The target was a YCII-related domain-containing protein from Ralstonia. The site was a helical patch on its surface, where small, nonpolar side chains lay among charged and polar ones.

Target sequence: MLYLILFTYRAPLDVLDRVLPAHRAHLQAHYASGHFLMSGPFFPREGGGILARGESREAIEAIVARDPFVVEQLVEARVIAWAPNRRLDEVPQAWLPEAAASTRTDEDAAARPLS

The starting design was an 85-residue minibinder: MSRYSREDLERFEELERRLERLARESEAARVVLEILRDYLRQARRGELDAFLIRVILRAITFNVEIFEELARRRRGGGGRRRAAA

Backbone model:
């Protein structure tokens, strides 16, 4: 089970930018604990996302509740439990132990994605 | 009036000492130590208001607690309650 943590910004960007280093410190602690897998801002910069793993939705919500952006009400946060059951081989299985692998062939890699 | 208190400075300095110990064995803690030090420099220049000081102290406190828990787990902290004799 993975968790999508989605932020919608509710404060001006200059306020978010002043808090951003504290938010990065929060990310570093949860990268160190292994709960966070990747994160980044959206484009346009109206929010951001964190891909997480943990023992339960409640554990992830407790982590999110401690984020400086959330504590200071600069964002709205949404936690979505997500169970990917397919992955490209290049995505680490350790992140998605229950996802079936899909192989990208040389022919597929040369083709443009379908519109 | 919007400057931090003596108590806030003492809290910054305590967090810095804890992170210095953790950073000896944790690259993530070292990154957070650098973040704290940059904020502390800004505070000493009068560039932080009370709102941001409160945010930083709260956030870094939680982060230090996480790093200390991880450090205990590396040393077998959870297992030491039932020490192998």
């Amino acid at each position: 089970m993975l968790y999508l943590i989605l932020f919608t910004y509710r404060a001006p960007l200059d306020v978010l930018d002043r808090v951003l280093p504290a938010h990065r410190a929060h990310l570093q602690a949860h990268y160190a604990s292994g709960h966070f897998l990747m994160s980044g801002p959206f484009f346009p910069r109206e929010g951001g996302g964190i891909l997480a793993r943990g023992e339960s939705r409640e554990a992830i919500e407790a982590i999110v509740a401690r984020d400086p952006f959330v504590v200071e009400q600069l964002v709205e946060a949404r936690v979505i439990a997500w169970a990917p059951n397919r992955r490209l081989d290049e995505v680490p299985q350790a992140w998605l132990p229950e996802a079936a692998a899909s192989t990208r062939t040389d022919e597929d890699a040369a083709a443009r994605p379908l519109s | 009036m919007s400057r931090y208190s003596r108590e806030d400075l003492e809290r910054f300095e305590e967090l810095e000492r804890r992170l210095e110990r953790l950073a000896r064995e944790s690259e993530a803690a070292r990154v957070v130590l650098e973040i704290l030090r940059d904020y502390l420099r800004q505070a000493r220049r009068g560039e932080l208001d009370a709102f941001l000081i409160r945010v930083i102290l709260r956030a870094i406190t939680f982060n230090v607690e996480i790093f200390e828990e991880l450090a205990r787990r590396r040393r077998g902290g959870g297992g030491r309650r039932r020490a192998a004799a």

Binder helix 2 lay along target P21, A22, R24, A25 and Q28. Binder helix 3 reached target A29, A32 and S33 as well as a second stretch containing R66, P68, V71 and E72, while the loop between the two helices met target R18.

All structures and changes in binding described here were computed, and none was measured experimentally. Each variant was made from the best design so far, called the current lead, and compared with it.

## Variant 1: V55R

V55R made predicted binding much weaker. In helix 3 of the starting design, V55 rested against target E72, but with arginine there the binder could not be placed reliably on the target. Although arginine can pair with glutamate, this spot probably had too little room for a long, charged side chain. The starting design remained the current lead.

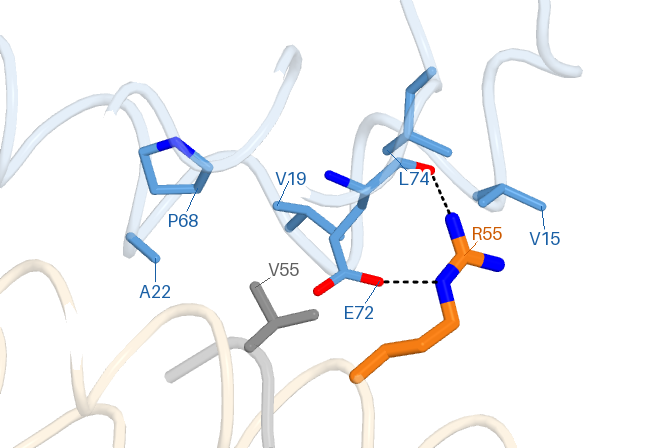
V55R with target V15, V19, A22, P68, E72 and L74, showing the old side chain in gray, the new one in orange and target residues in blue. Here and below, any dashes link polar atoms that lie close in one sampled model; the text follows the consensus of the predictions, so the two can differ.

## Variant 2: V31E

With V31E, the modelled interface improved. Valine at this helix 2 position had only leaned on target Q28, whereas glutamate kept that contact and added a hydrogen bond. A carboxylate is a good acceptor for a glutamine amide, which may explain the gain. The variant became the current lead.

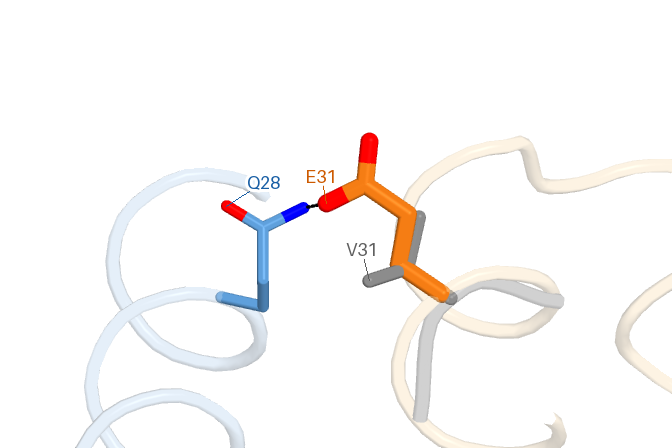
V31E beside target Q28.

## Variant 3: A85Q

A85Q left predicted binding about the same. The binder's C-terminal residue made no lasting contact with the target as either alanine or glutamine, and the change was not kept.

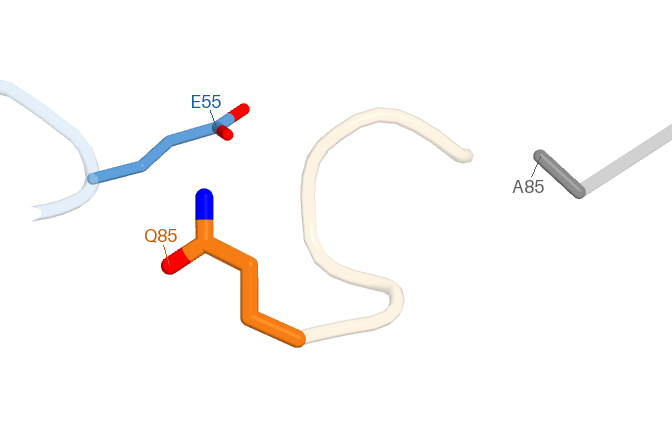
A85Q and target E55, with the old binder superimposed on the new pose.

## Variant 4: D49Y+R58L+N63E

The modelled interface deteriorated sharply with D49Y+R58L+N63E. In the current lead, loop residue D49 formed a salt bridge with target R18. On helix 3, R58 lay against target V71, while N63 touched target A29 and hydrogen-bonded to the backbone of target A25.

The variant had no dependable bound arrangement and was dropped. Tyrosine removed a charge partner for target R18, and glutamate brought a charge to a patch of alanines, but the damage could not be assigned to any one of the three changes.

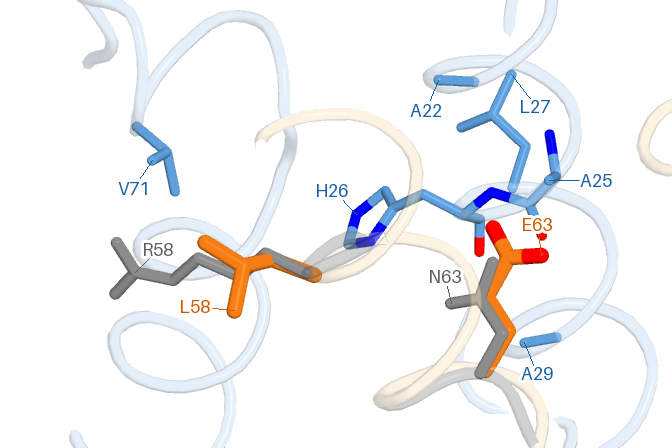
N63E and R58L with target A22, A25, H26, L27, A29 and V71, the variant being overlaid on the earlier design's pose.

## Variant 5: A28F

Predicted binding was stronger with A28F. Alanine at this helix 2 position had only grazed target Q28 and A32. The phenylalanine ring packed against both and reached target Y31, and binder V32 also gained a contact with target Q28. The larger side chain appeared to cover surface that a methyl group had left open. A28F joined V31E in the current lead.

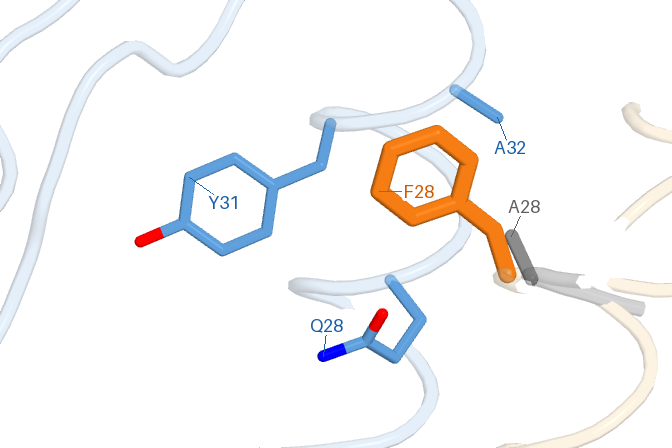
A28F with target Q28, Y31 and A32.

## Variant 6: A85Q

Tried on the updated lead, A85Q made no appreciable difference to the modelled interface. Neither terminal side chain engaged the target consistently, and the current lead kept its alanine.

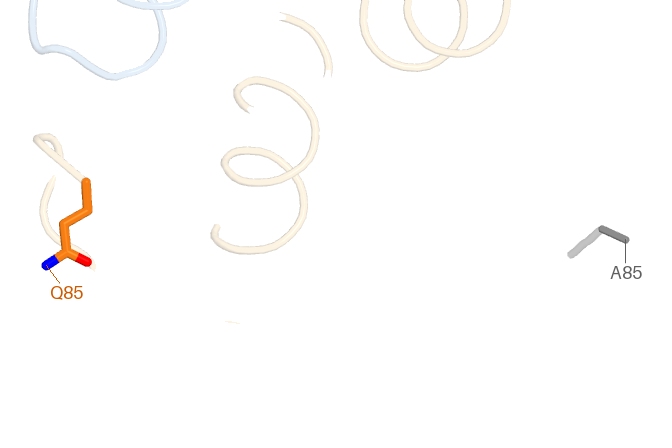
A85Q with the old binder overlaid on the new pose and no target residue near enough to draw.

## Variant 7: V32M

V32M caused a large drop in predicted binding. On helix 2, V32 had fitted against target A25 and Q28, and with methionine no trustworthy pose emerged. Both side chains are hydrophobic, so the likelier problem was shape, with the longer methionine crowding closely spaced helices. Valine was retained.

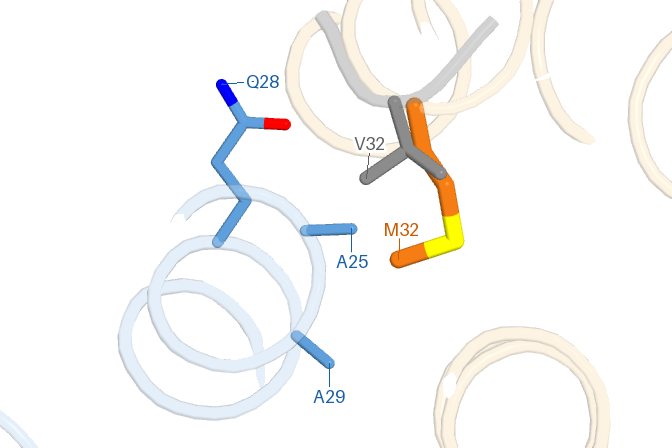
V32M with target A25, Q28 and A29.

## Variant 8: E47Y

The modelled interface was essentially unchanged by E47Y. This glutamate in the binder's loop had only brushed target R18, and tyrosine found no stable partner. Despite the opposite charges, the original contact seemed to contribute little. The change was not carried forward.

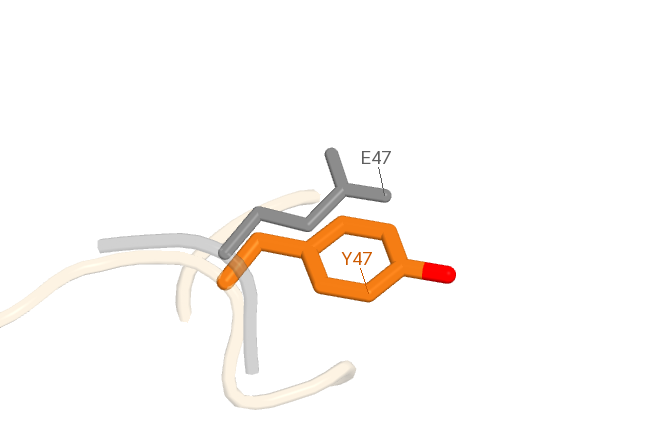
E47Y, with no target residue close enough to be shown.

## Variant 9: F62D

F62D strengthened predicted binding. Phenylalanine on helix 3 had packed against target R66, and aspartate formed a salt bridge with that arginine instead. Binder F51 also picked up a contact with target V19. A complementary charge apparently suited this part of the site better than an aromatic ring did. The current lead now carried A28F+V31E+F62D.

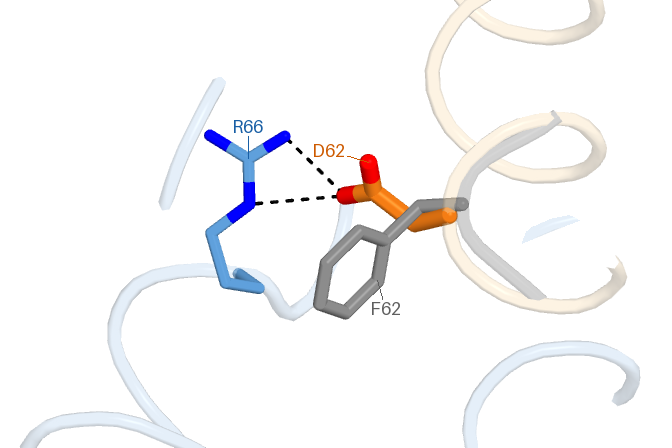
F62D beside target R66.

## Variant 10: A85Q

In this background, A85Q left predicted binding level with the current lead. The end of the binder had no persistent target contact before or after, and the change was set aside.

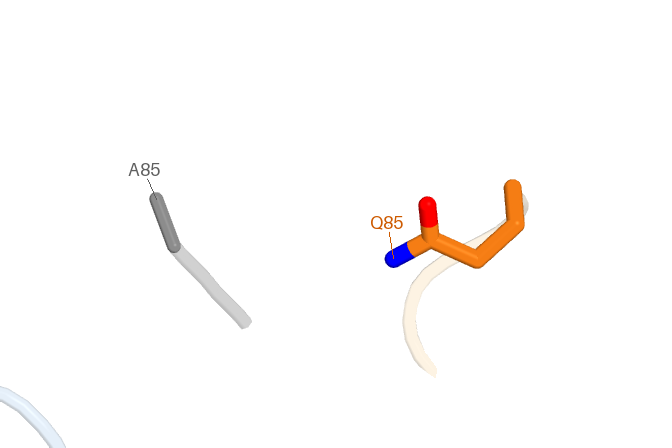
A85Q after laying the old binder onto the new pose, with no target residue within drawing range.

## Variant 11: V32A

With V32A, the modelled interface deteriorated. Alanine failed to hold the contacts that valine made with target A25 and Q28. Together with the larger loss from methionine, this suggested a narrow size preference at this helix 2 position, with alanine too short to reach and methionine too long to fit. The current lead kept V32.

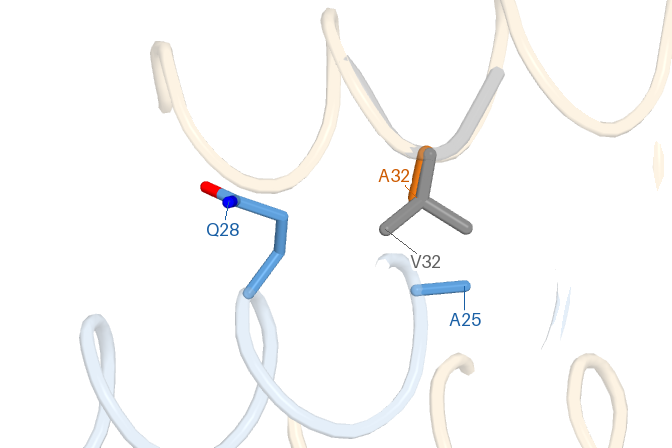
V32A with target A25 and Q28.

## Variant 12: R81F

R81F had little effect on predicted binding. The position lay near the far end of binder helix 3, where neither arginine nor phenylalanine stayed in contact with the target. The ring presumably had no target surface to bury, and it was not adopted.

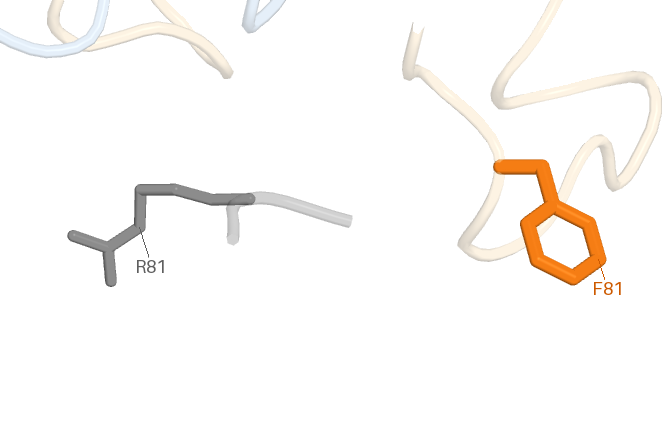
R81F with the old binder superimposed on the new pose and no target residue near enough to show.

## Variant 13: N63V+G77S+A85Q

N63V+G77S+A85Q improved the modelled interface. By this stage, N63 on helix 3 touched target A25 and A29 but no longer showed its backbone hydrogen bond. Valine packed against the same two alanines. Binder positions 77 and 85 had no regular target contact before or after. Elsewhere in the binder, V55 gained target V19 and F67 gained target Q28, while I66 lost target H30.

Replacing a polar amide with a nonpolar side chain beside two methyl groups was a plausible source of the gain, especially as A85Q alone had been neutral. However, N63V was never separated from the other changes. All three entered the current lead.

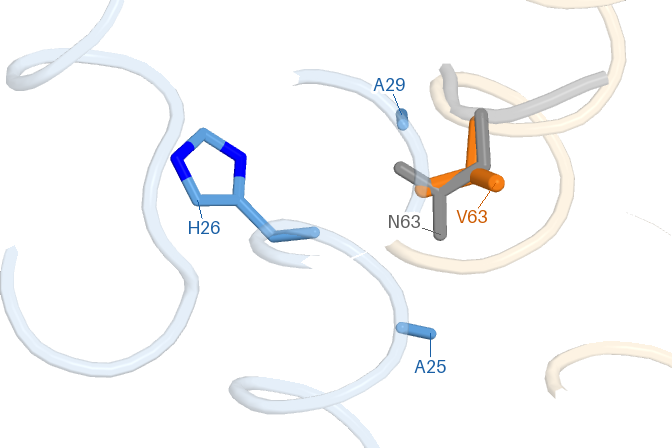
N63V with target A25, H26 and A29.

## Variant 14: F28H+E31L+R58K

Predicted binding held roughly steady with F28H+E31L+R58K. On helix 2, histidine preserved the ring contacts with target Q28, Y31 and A32 and added a hydrogen bond to that glutamine. Leucine lay against target Q28 just as E31 did, the glutamate's earlier hydrogen bond being absent from the current lead. On helix 3, lysine kept the contact with target V71 but lost the salt bridge to target E72, and V55 parted from target V19.

Gains and losses may have cancelled, or each may have been small. None of these changes was kept.

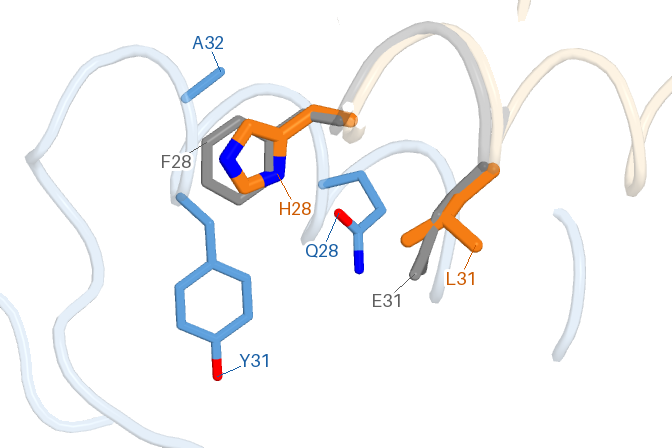
F28H and E31L with target Q28, Y31 and A32.

## Variant 15: F67L

F67L left the modelled interface about as good as before. Phenylalanine on helix 3 had covered target Q28, A29 and A32, whereas leucine only skimmed the two alanines. The contacts did not explain why the lost packing cost so little. The current lead retained F67.

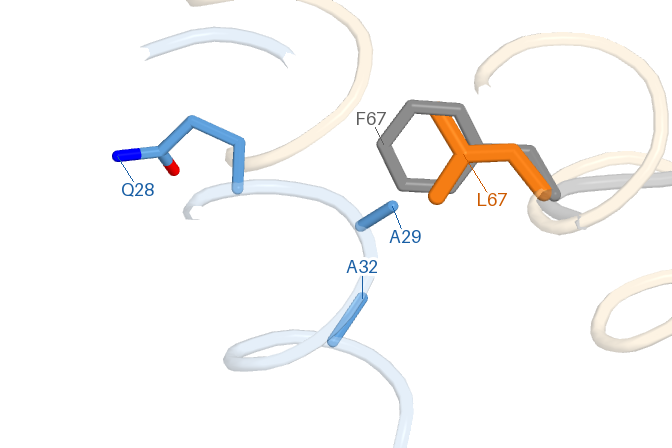
F67L with target Q28, A29 and A32.

## Variant 16: A59D

A59D gave weaker predicted binding. Alanine on helix 3 had been in light contact with target A22 and P68. Aspartate packed against the proline but placed its negative charge near target E72, and binder V55 lost its contact with target V19. Repulsion between the carboxylates probably outweighed the extra packing, in contrast to binder position 62, where aspartate faced an arginine. The change was discarded.

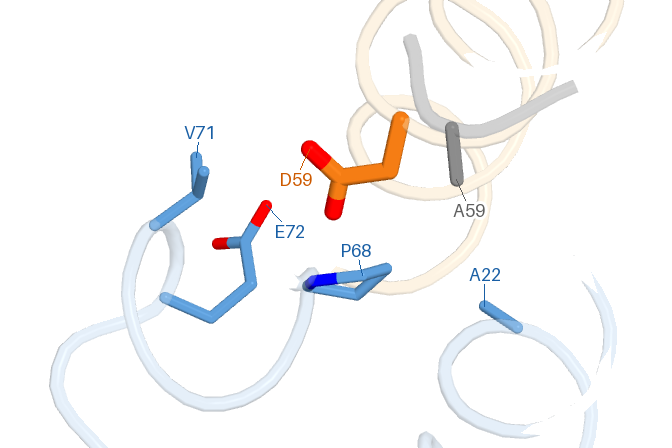
A59D with target A22, P68, V71 and E72.

## Variant 17: F28L+L52Y+R58M

With F28L+L52Y+R58M, the modelled interface deteriorated greatly. Leucine on helix 2 still met target Q28, Y31 and A32. On helix 3, tyrosine kept the contact of L52 with target R18 and added target V19, while methionine stayed on target V71 but could not replace the salt bridge to target E72. Binder Y39 gained packing against target A22, but D49 lost its salt bridge to target R18, and both F51 and V55 lost target V19.

The bulky tyrosine may have displaced its neighbors, and losing two salt bridges was probably costly, though no single change was isolated. The current lead stood.

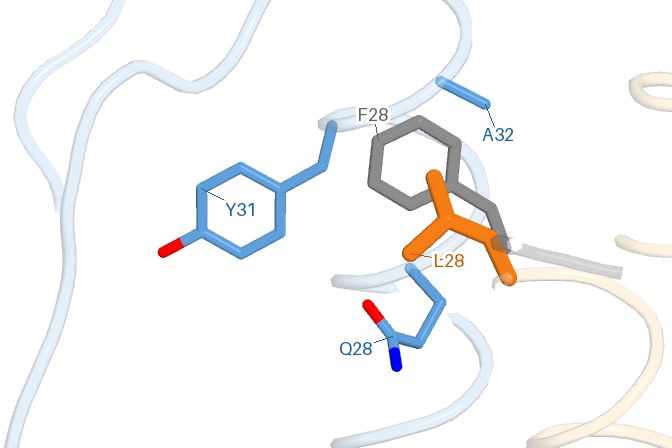
F28L with target Q28, Y31 and A32.

## The resulting design

The best design overall was variant 13, which carried A28F+V31E+F62D+N63V+G77S+A85Q. Its predicted binding was much stronger than that of the starting design, and its interface was modelled with confidence.

Final sequence: MSRYSREDLERFEELERRLERLARESEFAREVLEILRDYLRQARRGELDAFLIRVILRAITDVVEIFEELARRRRGSGGRRRAAQ

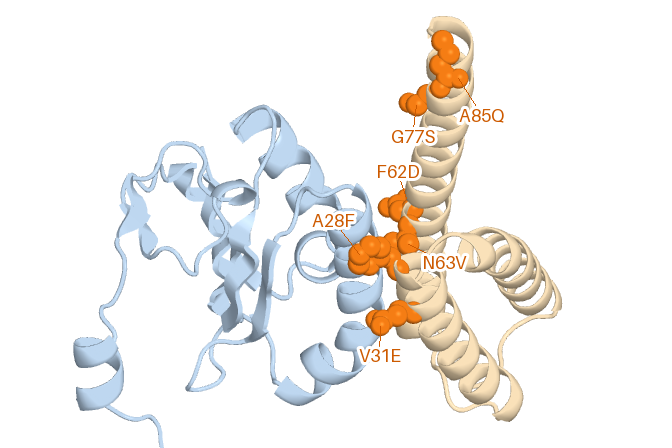
The whole final complex, with the target in pale blue, the binder in pale orange and side chains that differ from the start as orange spheres.

## What the predictions favored

On binder helix 2, the predictions favored a large side chain such as phenylalanine at position 28, covering target Q28, Y31 and A32. Glutamate did better than valine at position 31, although leucine was tolerated in one combination. Position 32 was best served by valine, against target A25 and Q28. On helix 3, the favored pattern was compact side chains at 55, 59 and 63, facing target V19, P68 and the A25 and A29 pair respectively, with the support for V63 coming from a combined variant.

Around this packing, the best design matched the target's charges: D49 paired with target R18, D62 with target R66, and R54 and R58 with target E72. Of these, only D62 was tested alone. Binder I35, F51, I66 and L70 supplied further nonpolar contacts, and Y39 hydrogen-bonded to the target backbone at R18 and A22, but these five were never varied. Single changes at binder positions 47, 67, 81 and 85 made little difference.

The predictions argued against arginine at binder position 55, a longer or shorter side chain at 32, and a negative charge at 59 beside target E72. They also disfavored both combinations that replaced R58 with a nonpolar residue while putting tyrosine at 49 or 52, near target R18. Overall, they favored snug, nonpolar side chains where the helices met, a larger ring where there was room, and opposite charges facing the target's charged residues.